Designing a nanobody against a Fusarium CFEM domain protein

The target is an extracellular membrane protein with a CFEM domain, from the Fusarium oxysporum species complex; the sequence may cover only one domain.

Target: MQFLSLLVLLAPVASSCGDNTYRCKNPDKSTAEEQAVTTKICSSLGNGYCYCNHRAEWFCDTFGEDINKFKRSCEDQGENWYWVDC

Starting nanobody: EVQLVESGGGLVQAGGSLRLSCVASGIGASVDFMAWYRQPPGNERDWVATILLDVIVYADSVKGRFTVSRDNAKNTLYLQMNSLEPEDTATYYCWDFRQNIWGQGTLVTVSS

Co-folded model of the target and the binder:
Amino acid sequence: MQFLSLLVLLAPVASSCGDNTYRCKNPDKSTAEEQAVTTKICSSLGNGYCYCNHRAEWFCDTFGEDINKFKRSCEDQGENWYWVDC
Amino acid sequence: EVQLVESGGGLVQAGGSLRLSCVASGIGASVDFMAWYRQPPGNERDWVATILLDVIVYADSVKGRFTVSRDNAKNTLYLQMNSLEPEDTATYYCWDFRQNIWGQGTLVTVSS
Repeated sequence: MQFLSLLVLLAPVASSCGDNTYRCKNPDKSTAEEQAVTTKICSSLGNGYCYCNHRAEWFCDTFGEDINKFKRSCEDQGENWYWVDC
Repeated sequence: EVQLVESGGGLVQAGGSLRLSCVASGIGASVDFMAWYRQPPGNERDWVATILLDVIVYADSVKGRFTVSRDNAKNTLYLQMNSLEPEDTATYYCWDFRQNIWGQGTLVTVSS
């Protein structure tokens, strides 16, 4: 485990998004409101975050059961809420 | 390597207040991408609050009672805890979710 510490320092994985990364969106809401919703859901699931370079926005890094829980939670926020992937 | 150290925990009566500190140190340390979690005795870690740049969000169980703030000059994240209840008893951890680094935790005990 100690040998992986250097890899973490060099790992842009924490800064760039891979598969199964999602964000809540609403065309009637500001980017800050979308981020607050995304962050509350993501943190409630205990998941990490990544920066989606081509969207210039922070996404929730999901896996397993949390994939569908995140997506459902975005839609459950109300009218016009949906999710996008990076 | 970034390191996180929590402090400020202790024993407090119900209805009281405490302020926790999380000091981030090391090259690349910042407090712009941080969360507070807590682990009650015998239970899993529960999310408390998250700060992501200018966005601050709270778990429903603490909203209105707890406030997150930061001092970027000191690389310090704070958790002001008011109106404490026995159910707030836990070890409180700060987490740098960008670097996936956790602190060692600080114990808060709220007596009835």

Numbering runs sequentially along each chain, not by an antibody scheme. The site combines a helical face, including target Q35, A36, T39, K40 and S43, with the aromatic strand residues Y49 and W58. All structures and outcomes here are model predictions, so experiments might show something different.

1. Binder L53, in CDR2, grazes target W58. Can a variant with L to F at position 53 out-bind the starting design? Result: No, it is predicted to fall short. F53 finds no lasting contact, so its ring seems to add little here, although binder L52 gains target Q35.

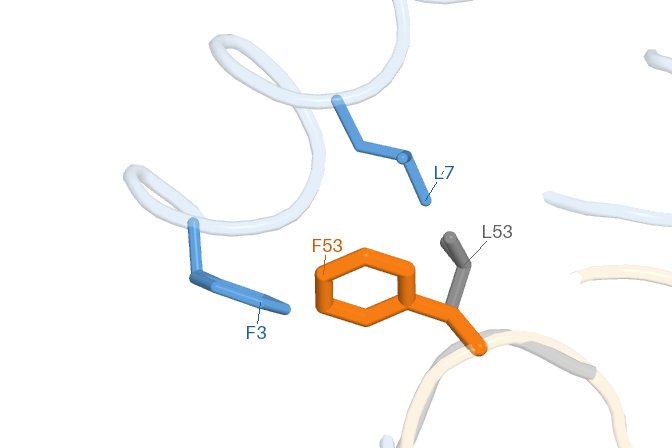
L to F at position 53 near target F3 and L7, with the old binder laid onto the new pose (old side chain gray, new orange, target blue). Here and below, any dashes link polar atoms that lie close in one sampled model; some don't hold up in repeat predictions, and the text doesn't count them.

2. Binder F33, in CDR1, rests on target W58, while T50, in CDR2, touches target T39 and hydrogen-bonds to S43. With F to I at position 33 and T to N at position 50, would the complex be more or less stable? Result: Far less stable, by prediction. No reliable binding arrangement emerges. Losing the ring or the threonine's fit could be responsible.

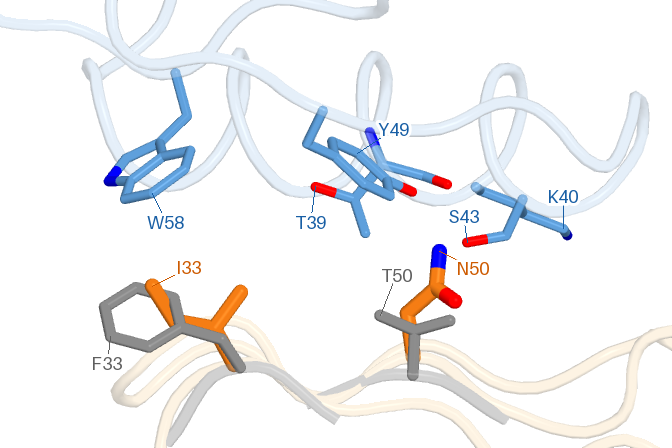
I33 and N50 laid onto the earlier pose, near target T39, S43, Y49 and W58.

3. Binder L52, in CDR2, contacts target Y49 and W58, and R98, in CDR3, lies against W58. What would you expect from L to V at position 52 and R to S at position 98? Result: Expect weaker binding, probably. V52 keeps only W58, and S98 merely brushes target V13, A14 and W58. Binder V55 gains target A32, but the shorter side chains may cover the aromatics too thinly.

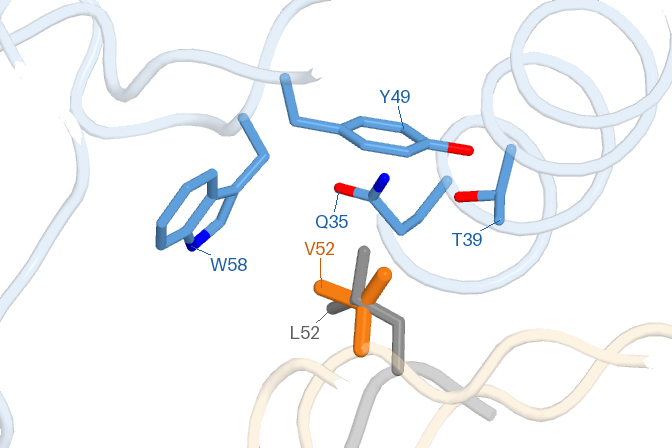
L to V at position 52, with target Q35, T39, Y49 and W58.

4. Binder L53 still skims target W58, and F97, in CDR3, sits against target Y49. Is binding lower or higher after L to F at position 53 and F to P at position 97? Result: Predicted higher, making this the best design so far. F53 now settles on W58, P97 only grazes Y49, and binder F33 replaces L52 against Y49. Since F53 alone did worse, proline may reshape CDR3 so that the rings fit together.

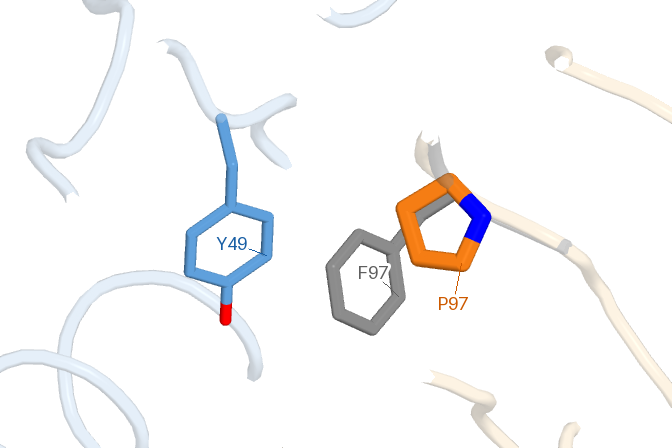
F to P at position 97 beside target Y49, with the old binder laid onto the new pose.

5. Binder F33 now spans target Y49 and W58, and L52 touches W58. If we introduce F to T at position 33 and L to T at position 52, should the binder improve? Result: No, expect a steep decline. The model cannot place the binder with confidence. Small polar side chains probably cover these rings poorly.

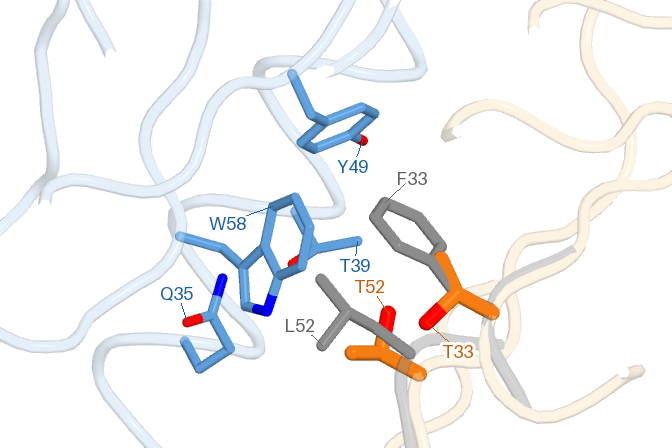
T33 and T52 laid onto the earlier pose, near target Q35, T39, Y49 and W58.

6. Binder V57, in CDR2, nestles against target A36, T39 and K40. Can V to M at position 57 out-bind the best design so far? Result: No, it is predicted to fall far short. Its placement becomes uncertain, suggesting that methionine is too long for this spot on the helix.

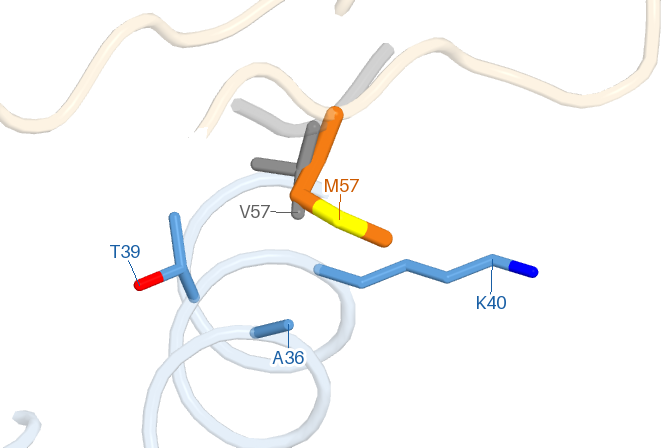
V to M at position 57, with target A36, T39 and K40.

7. Binder F53 leans on target W58, and binder Y58, in CDR2, brushes target K40. With F to D at position 53 and Y to R at position 58, would the complex be more or less stable? Result: Less stable in the model. D53 holds no lasting contact, and R58 still only brushes K40. Lost ring contact or added positive charge near the lysine could explain it.

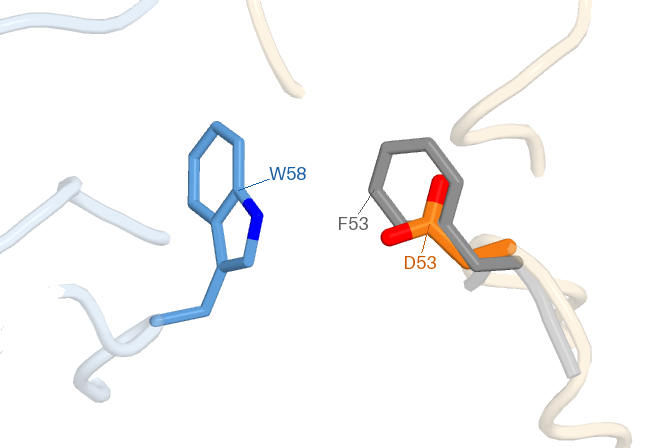
F to D at position 53, with target W58.

8. Binder L52 touches target W58, and V55, in CDR2, meets target Q35 and A36. What would you expect from L to V at position 52 and V to I at position 55? Result: Expect stronger binding, probably; this becomes the best design so far. V52 turns to Q35 and T39, and I55 adds A32. Binder W95 and P97 also settle against target N47 and Y49, respectively. The pair seems to fit the helix more closely, though neither change is tested alone.

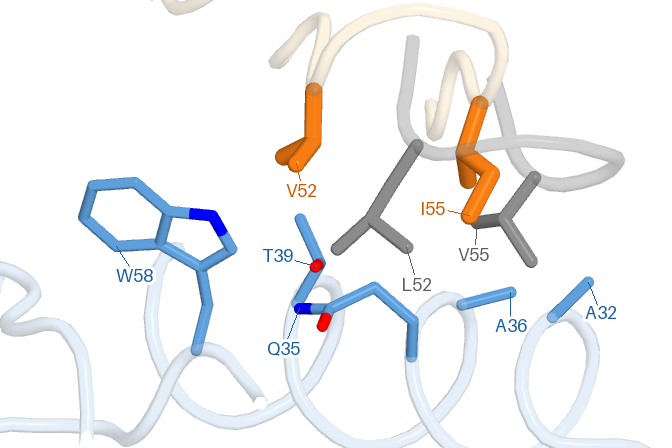
V52 and I55, with target A32, Q35, A36, T39 and W58.

9. Binder T50 touches target T39 and hydrogen-bonds to S43, while V52 meets Q35 and T39. Is binding lower or higher after T to I at position 50 and V to L at position 52? Result: Predicted to be much lower. No dependable complex emerges. Isoleucine lacks the hydroxyl for S43, and the restored leucine may crowd the helix.

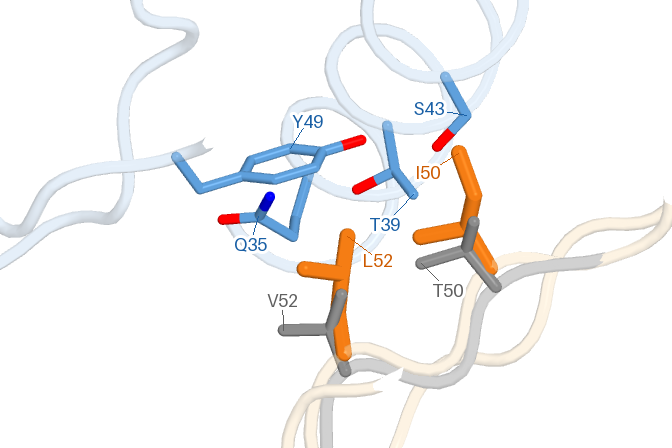
I50 and L52 laid onto the earlier pose, near target Q35, T39, S43 and Y49.

10. Binder F33 covers target Y49 and W58, and T50 engages T39 and S43. If we introduce F to N at position 33 and T to I at position 50, should the binder improve? Result: No, expect a large decline. The model finds no convincing placement, plausibly because both ring and hydroxyl are gone.

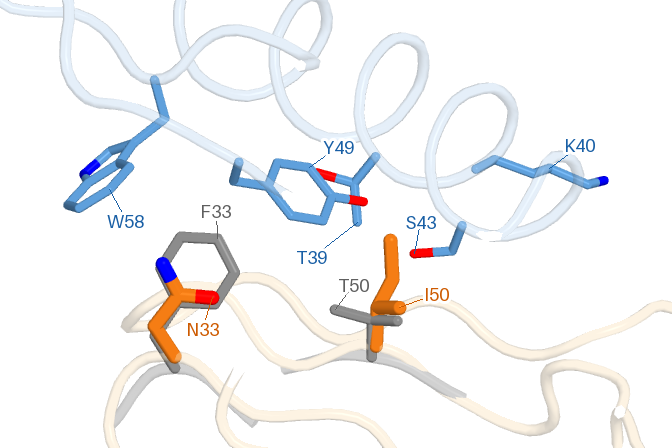
N33 and I50 laid onto the earlier pose, near target T39, S43, Y49 and W58.

11. Take the same binder residues, F33 on the target's aromatics and T50 on its helix. Can F to L at position 33 with T to S at position 50 out-bind the best design so far? Result: No, it is predicted to fall well behind. L33 keeps target Y49 and W58, and S50 keeps the bond to S43 but loses T39. Binder W95 also loses target N47. Similar chemistry apparently needs the right shape too.

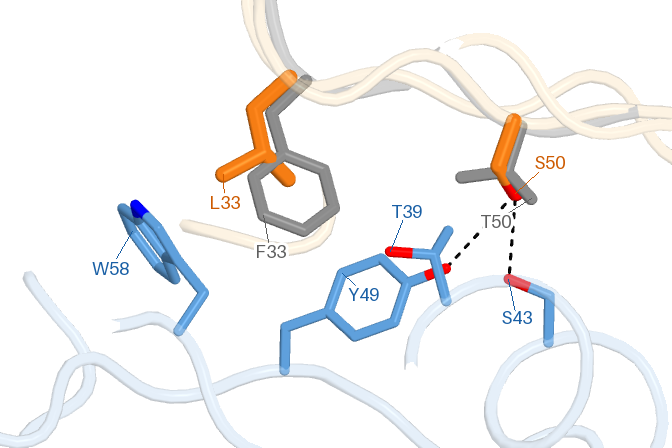
L33 and S50, with target T39, S43, Y49 and W58.

12. Binder F33 lies against target Y49 and W58. With only F to Y at position 33, would the complex be more or less stable? Result: Much less stable, as modelled. The binder has no trustworthy position. The added hydroxyl may find neither room nor a partner.

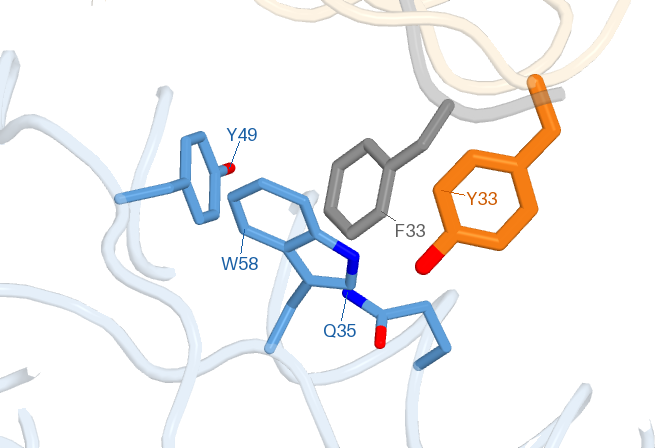
F to Y at position 33, with target Q35, Y49 and W58.

13. Binder F53 and R98 both contact target W58. What would you expect from F to V at position 53 and R to F at position 98? Result: Expect much weaker binding, likely. V53 has no stable contact, F98 reaches target V13, Y49 and W58, and the binder shifts. The new contacts may come at the cost of the overall fit.

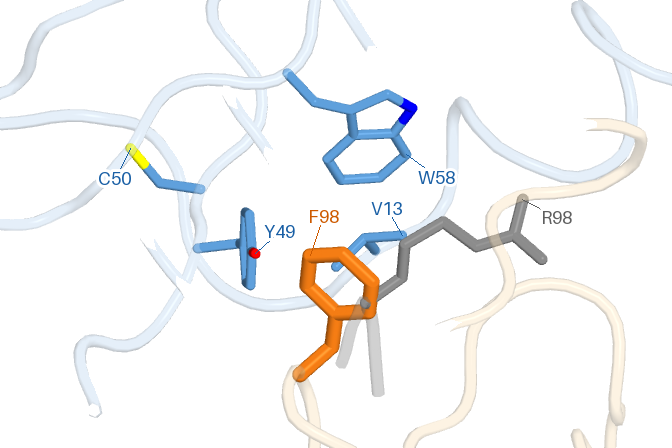
R to F at position 98, with target V13, Y49, C50 and W58.

14. Binder T50 sits against target T39 and hydrogen-bonds to S43. Is binding lower or higher after T to L at position 50 alone? Result: Far lower, by prediction. The binding arrangement becomes unreliable, probably because leucine is bulkier and cannot make that hydrogen bond.

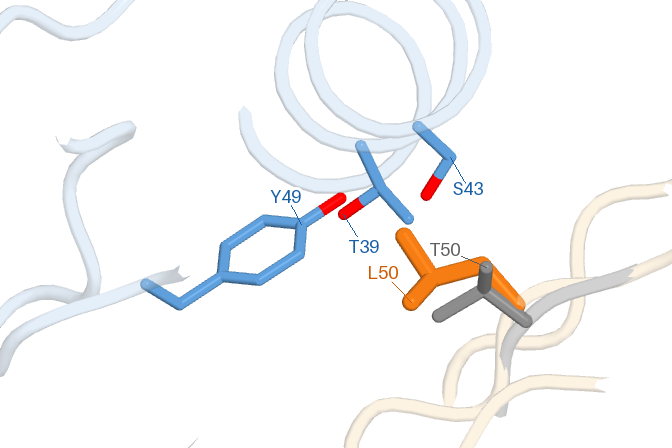
L50 laid onto the earlier pose, near target T39, S43 and Y49.

15. Binder W95, in CDR3, rests against target N47. If we introduce W to V at position 95, should the binder improve? Result: Yes, improvement is expected, and this becomes the best design so far. V95 makes no persistent contact, so its own contacts do not explain the gain. Removing bulk may let CDR3 settle, as binder P97 now shares a backbone hydrogen bond with target Y49.

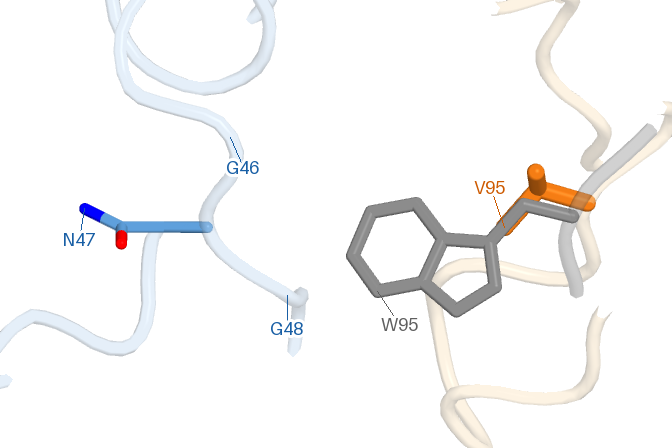
W to V at position 95, with target G46, N47 and G48.

16. Binder P97 touches and hydrogen-bonds to target Y49, and R98 lies along W58. Can P to L at position 97 with R to W at position 98 out-bind the best design so far? Result: No, it is predicted to fall far short. The model cannot settle on an arrangement. Losing proline's rigidity or adding tryptophan's bulk could disturb the loop.

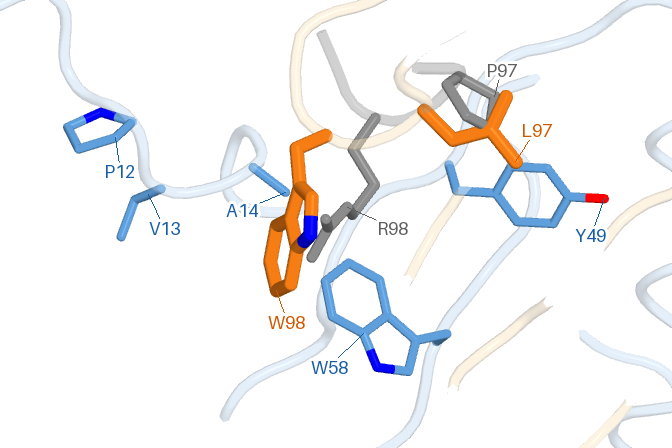
L97 and W98 laid onto the earlier pose, near target V13, A14, Y49 and W58.

The best overall is design 15, which carries V52, F53, I55, V95 and P97. It is predicted to bind far better than the start, with a confidently modelled interface.

Final nanobody: EVQLVESGGGLVQAGGSLRLSCVASGIGASVDFMAWYRQPPGNERDWVATIVFDIIVYADSVKGRFTVSRDNAKNTLYLQMNSLEPEDTATYYCVDPRQNIWGQGTLVTVSS

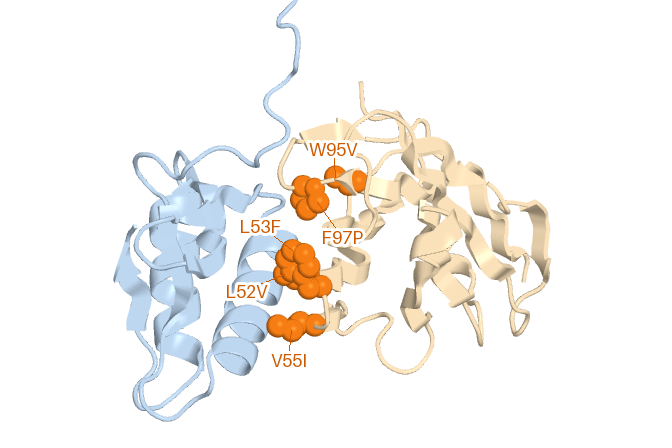
The final complex, with the target pale blue, the binder pale orange and side chains that differ from the start as orange spheres.

Against the target's helix, the predictions favor compact, branched side chains: binder V52 at Q35, I55 across A32, Q35 and A36, and V57 at A36, T39 and K40. Binder T50 offers both a methyl group for T39 and a hydroxyl for S43. The framework adds contacts that no design changes: Y37 hydrogen-bonds to the target's S43 backbone, W47 covers K40, S43 and S44, and D60 forms a salt bridge with K40.

At the target's aromatics, the predictions favor binder F33 across Y49 and W58, R98 along W58, and F53 on W58 when paired with P97 at Y49. Nearby, they prefer valine to tryptophan at binder position 95. They argue against tyrosine at 33, leucine at 50 and methionine at 57, each costly alone. Every other replacement of F33, T50 or R98 also fares worse, though always alongside a second change.